# Fitting a minibinder to a DUF6292 protein

A tryptophan sits on a strand of the target, a DUF6292 domain-containing protein from Labedaea rhizosphaerae, with a tyrosine nearby and acidic side chains around them. A 92-residue minibinder meets this surface mainly through its opening loop and first helix.

Target sequence: MTAIRPHFATALNGDSTALRALTRYVHRVGEGLGVGPESTWCELGDEPTAYVALEQHRGRNDMALVWDVRHGWAAVVETHSGEDMLVLAYFGPDPLPVSADVVAFTKRVLAGEPAGQLDPPVCAPADFGRLRQFI

Starting binder: REIIRFKNVSRLARRYVRNRRKSFKFLEKLIKGARGLSTEEIIEENFEKMKRFYRDIFELDDDDDDDDDDDDEEEIRKYFRPFLKELKKRLQ

Structure prediction before any mutation:
Amino acid sequence: MTAIRPHFATALNGDSTALRALTRYVHRVGEGLGVGPESTWCELGDEPTAYVALEQHRGRNDMALVWDVRHGWAAVVETHSGEDMLVLAYFGPDPLPVSADVVAFTKRVLAGEPAGQLDPPVCAPADFGRLRQFI
Amino acid sequence: REIIRFKNVSRLARRYVRNRRKSFKFLEKLIKGARGLSTEEIIEENFEKMKRFYRDIFELDDDDDDDDDDDDEEEIRKYFRPFLKELKKRLQ
Repeated sequence: MTAIRPHFATALNGDSTALRALTRYVHRVGEGLGVGPESTWCELGDEPTAYVALEQHRGRNDMALVWDVRHGWAAVVETHSGEDMLVLAYFGPDPLPVSADVVAFTKRVLAGEPAGQLDPPVCAPADFGRLRQFI
Repeated sequence: REIIRFKNVSRLARRYVRNRRKSFKFLEKLIKGARGLSTEEIIEENFEKMKRFYRDIFELDDDDDDDDDDDDEEEIRKYFRPFLKELKKRLQ
């Protein structure tokens, strides 16, 4: 399994290989949280983003994870109308932590325990080449 | 608290994902009762349940006028077919 990473250097330029790599990474996070690929959504758009729908809720509000290149992972609640999402916590300034760390962070937030940070982090631009190291 | 609005993960996209998850759960029950059947056989044997589920999950009611329901049957088959193929692959 060598020489399989020719496109990661250009991943943030909207390459379909980048979308596939992000999708695999997000699926790994979902798997650790007990949700399958059908619970996930990834897009490269103007900036890469991702969404993981969780089974848990807080009151009437569904819980989810969201990700983007500027803020990394965040645990959120979706309001009843679905127009807004309230951030419960950001993971931190590493935009692409190993999936197990995202899972552990998420489980703490789901349990109502302190995790991550409340202020939006300043993340370095995501390097999708790192995704191969976490598979 | 900070409100996050994702331009690329809209309210509609999030709703689609949640409906897709419900659809997978619905189909898992059908596949348990349909071992050995092809995707098309599962669809044809369960089509009335699939129509009812599809119309319920997408809230096709007074604004959709059910008088034209026969026109959506191919759309319903197209919606479920890829889910069944994927789910059979997972459960083999």

Every structure and binding effect here, however plausible, is computed rather than measured. Each mutant is made from the best design so far and compared with it.

## Glu2→Tyr/Tyr16→Phe

Which way does Glu2→Tyr/Tyr16→Phe move binding? It is predicted to deteriorate sharply.

In the binder's opening loop, Tyr2 keeps the backbone hydrogen bond to target Val87 but trades a hydrogen bond to Tyr90 for one to Asp119. On the first helix, Phe16 loses the contact Tyr16 made with target Trp41. Either change could be responsible.

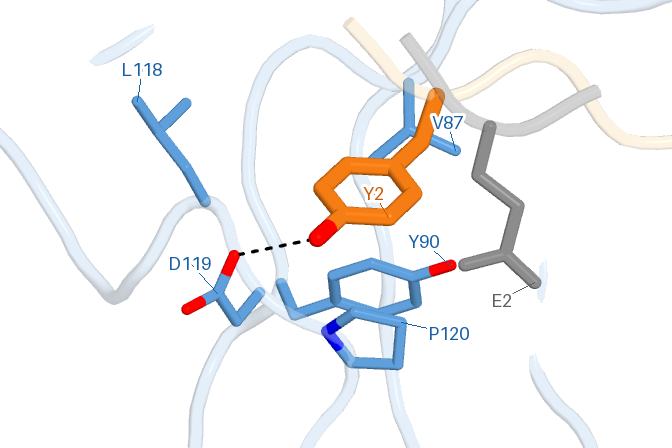
Glu2→Tyr beside Val87, Tyr90 and Asp119, with the old side chain gray, the new one orange and target residues blue. Dashes in these pictures mark polar contacts in a single prediction; a bond that most other predictions lack is treated as absent in the text.

## Ile4→Leu

Is Ile4→Leu a stronger or weaker binder? Stronger, by prediction.

Both side chains at this loop position touch target Val87, and the backbone stays hydrogen-bonded to Met85. Leucine gives up target Tyr90 and rests against Met85 instead. Branching farther from the backbone, it may fit this greasy patch better. Leu4 is carried forward.

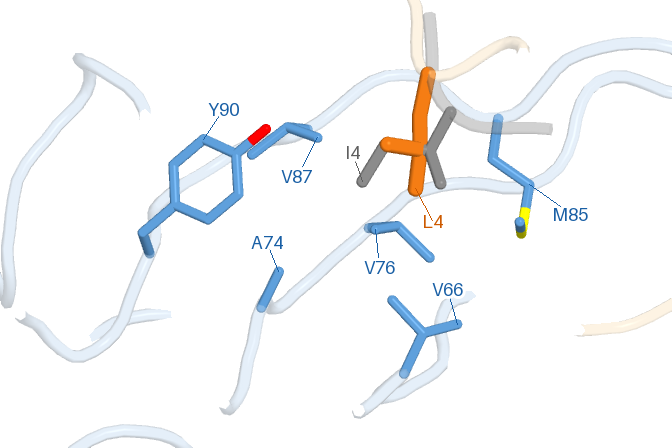
Ile4→Leu among target Met85, Val87 and Tyr90.

## Phe24→Leu

Is Phe24→Leu an upgrade or a downgrade? A predicted downgrade.

Both residues lie against target Glu38 from the first helix, so the contacts do not explain the loss. The ring may simply offer a broader surface.

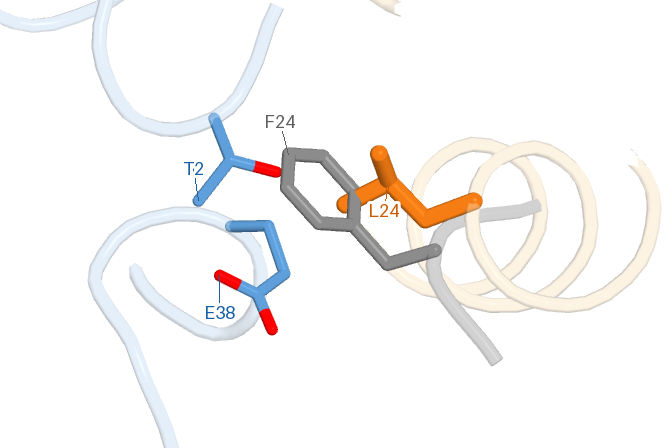
Phe24→Leu near target Thr2 and Glu38.

## Arg14→Gln

What does Arg14→Gln do to binding? Modelled binding deteriorates.

Glutamine still reaches from the first helix to target Tyr51 and Met85. Shorter and neutral, it loses arginine's salt bridge to Glu78 and hydrogen bond to the Gly82 backbone, which probably accounts for the decline.

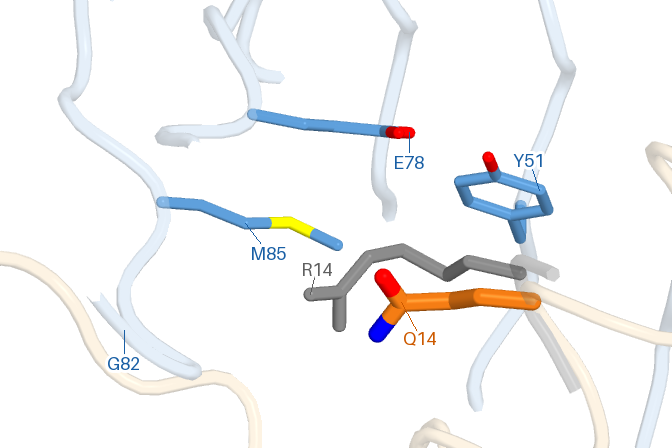
Arg14→Gln with target Tyr51, Glu78, Gly82 and Met85.

## Asn8→Asp/Arg18→Ala

Does Asn8→Asp/Arg18→Ala bind more strongly or more weakly? More weakly, in the prediction.

Binder Arg18 forms salt bridges with target Asp62 and Glu78 and hydrogen-bonds to Tyr51 and the backbone of Leu54 and Met63. Alanine keeps none of this. In the loop, Asp8 loses asparagine's contact with target Thr49 and brings negative charge near Asp68. Both changes plausibly hurt.

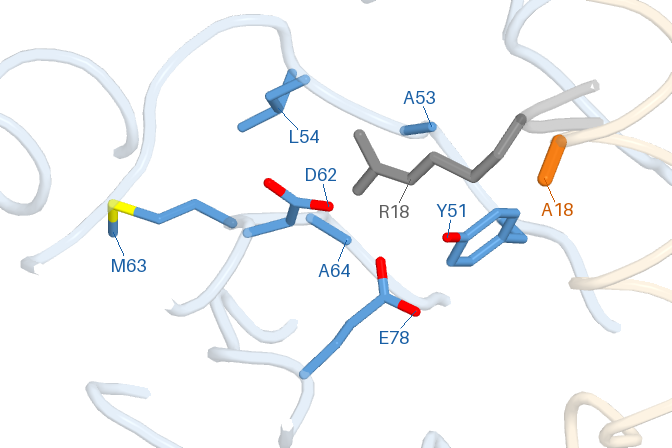
Arg18→Ala with target Tyr51, Asp62 and Glu78.

## Arg18→Glu

Does Arg18→Glu make an upgrade or a downgrade? A computed downgrade.

Glutamate finds no lasting partner, and target Asp62 and Glu78 would be expected to repel it. The binder shifts, with Leu4's backbone pairing to target Val87 instead of Met85. Made alone, this change supports a role for the arginine's charge and reach.

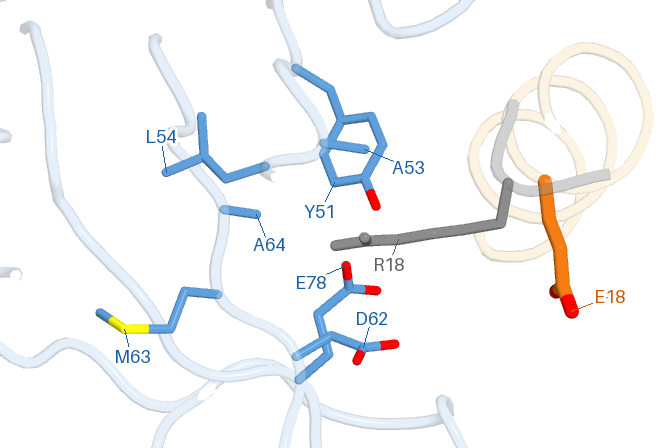
Arg18→Glu with target Tyr51, Asp62 and Glu78.

## Val17→Lys

How does binding respond to Val17→Lys? It is predicted to fall steeply.

Binder Val17 nestles against target Ser39, Trp41 and Tyr51. Lysine abandons them for a salt bridge with Glu78, and the binder docks differently. A long, charged side chain apparently suits this aromatic patch poorly, even on an acidic target.

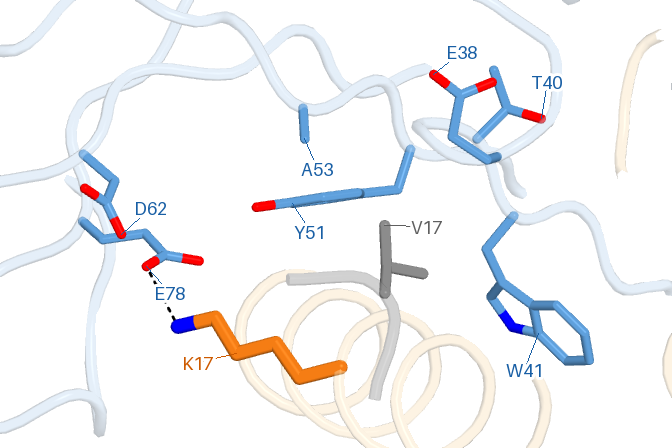
Val17→Lys with target Trp41, Tyr51 and Glu78.

## Val9→Leu/Arg20→Asn

Is Val9→Leu/Arg20→Asn stronger or weaker? Its predicted binding is weaker.

Binder residue 9 leaves target Tyr51 for Glu43, a less natural partner for a hydrocarbon. Asn20 still touches target Glu38 but loses arginine's hydrogen bonds to the backbone of Pro37, Glu38 and Thr40. Binder Val17 also slips off Trp41. The two changes cannot be separated.

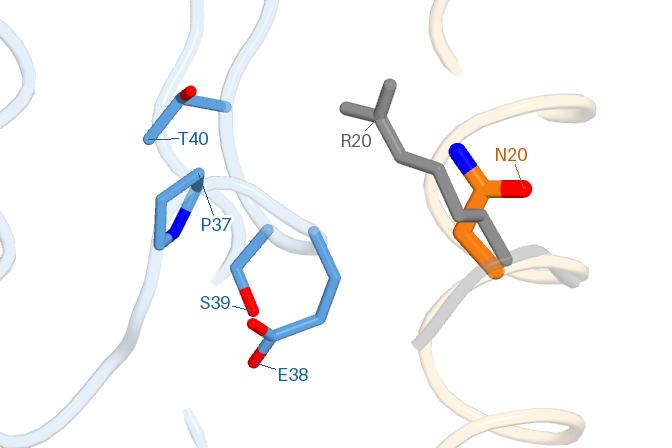
Arg20→Asn beside target Pro37, Glu38 and Thr40.

## Leu4→Ser/Lys25→Pro

Would Leu4→Ser/Lys25→Pro be an upgrade or a downgrade? The model gives a downgrade.

Small, polar Ser4 loses target Met85 and pairs its backbone with Val87 as the binder shifts. Pro25 loses lysine's salt bridge to target Glu55 and may also strain the first helix, since proline lacks a backbone hydrogen to donate. Either could contribute.

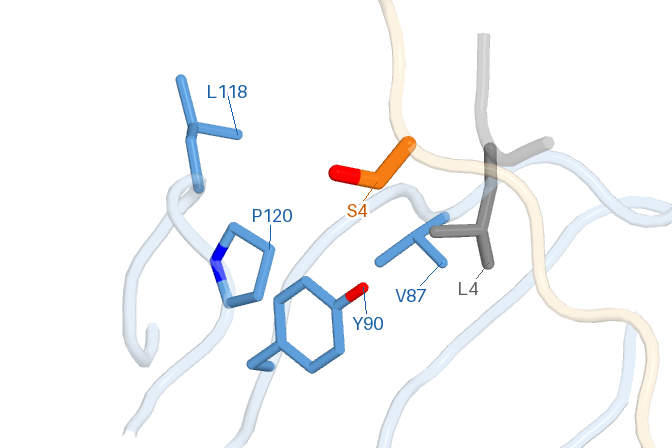
Leu4→Ser near target Val87 and Tyr90, with the old binder laid onto the new pose.

## Phe6→Gly

Does Phe6→Gly move binding up or down? No clear change is predicted.

In the best design so far, this loop ring only grazes target Asp68, and glycine only grazes Glu83. Binder Leu12 and Tyr16 pick up contacts near the target's N-terminus. The ring seems to have contributed little, and phenylalanine stays.

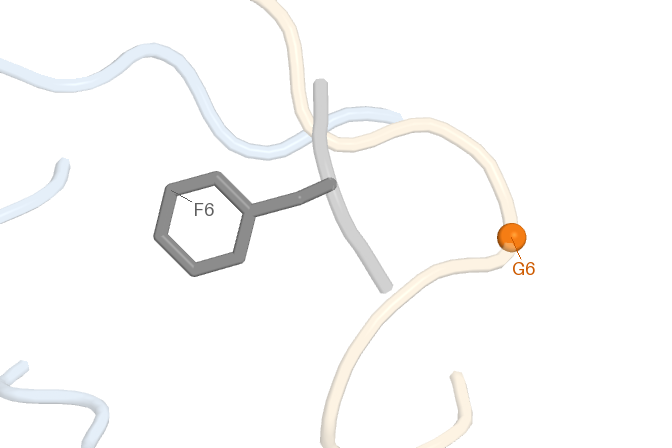
Phe6→Gly, with the old binder laid onto the new pose and no target residue close enough to draw.

## Phe6→Trp/Phe24→Gln

Is Phe6→Trp/Phe24→Gln the stronger or the weaker binder? The weaker, as modelled.

Trp6 spreads across target Val66, Asp68, His71, Val87 and Tyr90. Gln24 still meets Glu38, but binder Arg90 loses its salt bridge to that glutamate. The added contact brings no net gain, perhaps because of the losses around Glu38, though neither change is isolated.

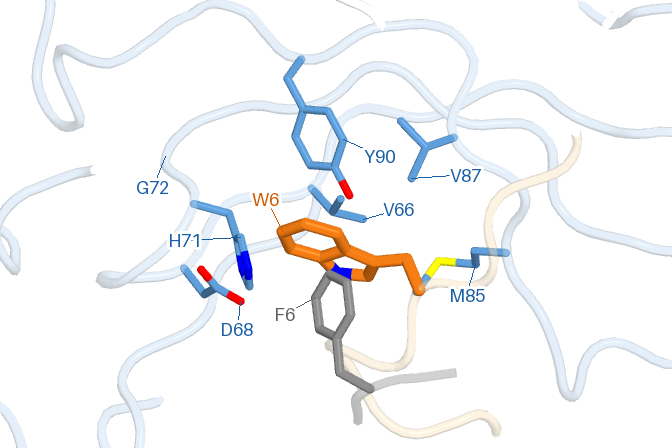
Phe6→Trp among target Val66, His71 and Tyr90, with the old binder laid onto the new pose.

## Glu2→Asp

Does Glu2→Asp count as an upgrade or a downgrade? A downgrade is predicted.

Binder Glu2 hydrogen-bonds to target Tyr90, touches Pro120 and pairs its backbone with Val87. Aspartate merely brushes Val87 and Leu118. The charge is unchanged, so the shorter reach is the likely cause.

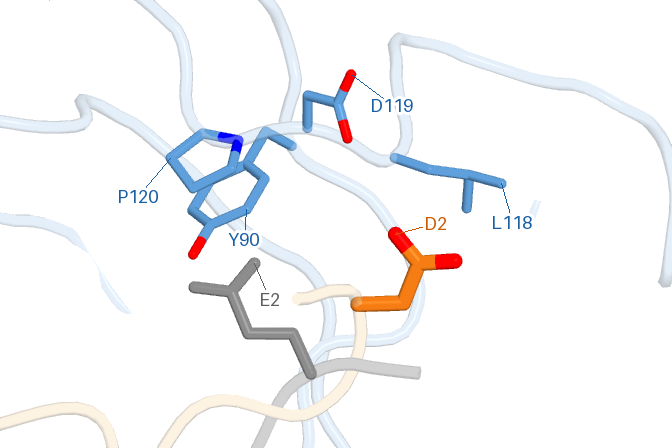
Glu2→Asp near target Tyr90, Leu118 and Pro120.

## Arg21→Ile

Which direction does binding take with Arg21→Ile? Neither; the prediction is about level.

From the first helix, arginine hydrogen-bonds to the backbone of target Ala53 and Leu54 and touches Glu55. Isoleucine leans on Glu38 and Ser39 instead. Positive charge appears optional here, but the change is not kept.

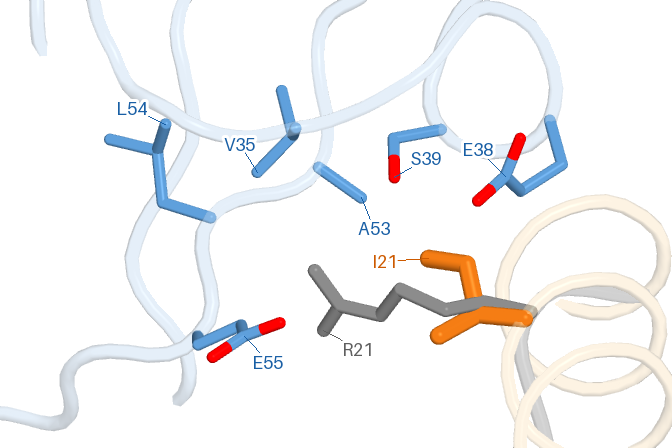
Arg21→Ile among target Glu38, Ser39, Ala53 and Glu55.

## Ile3→Val/Arg21→Gln

Does Ile3→Val/Arg21→Gln strengthen or weaken binding? It is predicted to strengthen it.

Val3 gives up isoleucine's contacts with target Asp84 and Leu86, while binder Arg1 settles against Leu86. Gln21 keeps the hydrogen bond to the Ala53 backbone and adds one to Ser39. A neutral amide may bridge those partners well, but the credit belongs to the pair. Both changes are carried forward.

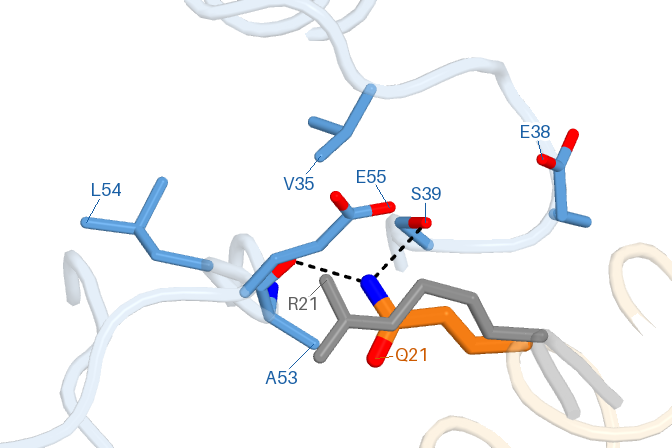
Arg21→Gln with target Ser39, Ala53 and Leu54.

## Asp67→Val/Pro82→Glu

Is Asp67→Val/Pro82→Glu a step up or down? A step down, by computation.

Binder position 67, in an acidic loop, and position 82, in the third helix, have no lasting contact with the target before or after. Binder Arg1 loses target Leu86 while other contacts form, leaving no clear explanation.

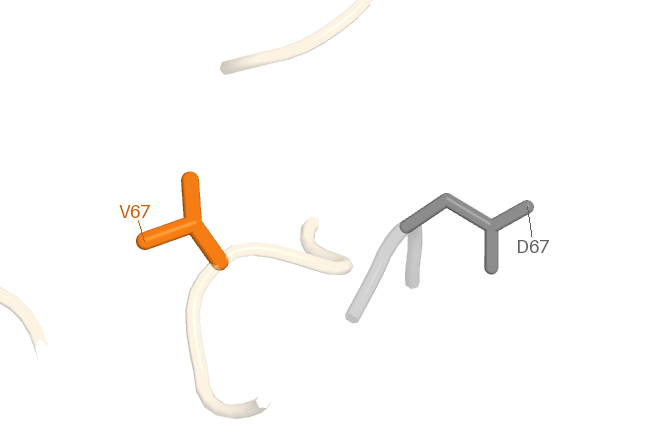
Asp67→Val, with the old binder laid onto the new pose and no target residue close enough to draw.

## Asp56→Glu

What happens to binding with Asp56→Glu? It is expected to stay about the same.

Neither residue engages the target from the binder's second helix, and the charge is preserved, which fits a neutral result. Aspartate stays.

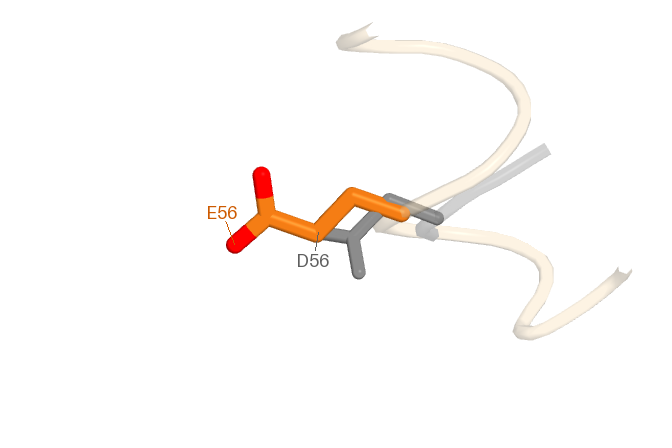
Asp56→Glu, with no target residue close enough to draw.

## Arg90→Trp

Is Arg90→Trp a stronger or weaker binder? Far weaker, in the prediction.

Arginine reaches from the binder's third helix to form a salt bridge with target Glu38. Tryptophan cannot supply that charge and finds no steady partner. The large loss suggests that this link helps secure the binder.

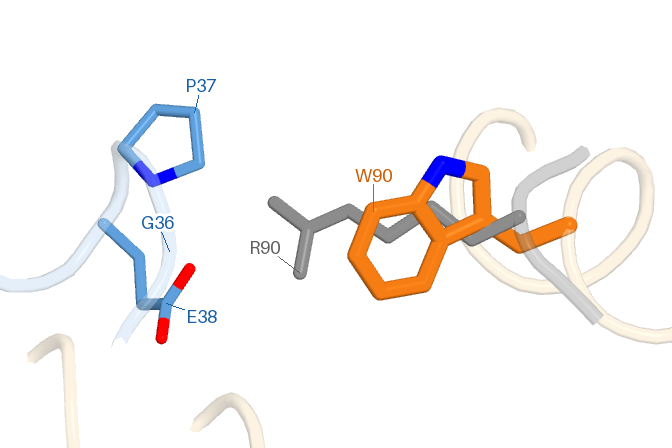
Arg90→Trp near target Gly36, Pro37 and Glu38.

## What this target wants

The best design overall carries Ile3→Val/Ile4→Leu/Arg21→Gln. It is predicted to bind far better than the start, with a confidently modelled interface.

Final binder: REVLRFKNVSRLARRYVRNRQKSFKFLEKLIKGARGLSTEEIIEENFEKMKRFYRDIFELDDDDDDDDDDDDEEEIRKYFRPFLKELKKRLQ

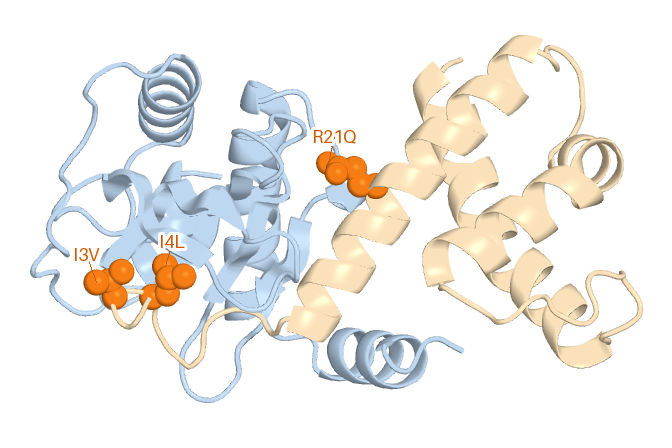
The final complex, with the target pale blue, the binder pale orange and the changed side chains as orange spheres.

The predictions favor nonpolar packing bordered by well-placed positive charges. Binder Val17 suits target Trp41 and Tyr51, with Val9 and Tyr16 alongside, and Leu4 suits Met85 and Val87. Arginine is preferred at binder positions 14, 18 and 90, facing target Glu78, Asp62 and Glu38. Arg20 and Lys25 add polar links, though neither was changed alone.

The models also prefer glutamate to aspartate at binder position 2, phenylalanine to leucine at 24, and Gln21 together with Val3. Position 6 tolerates glycine, and 21 tolerates isoleucine. They disfavor lysine in the aromatic patch, negative charge beside target Asp62 and Glu78, and trading the binder's arginine salt bridges for neutral side chains.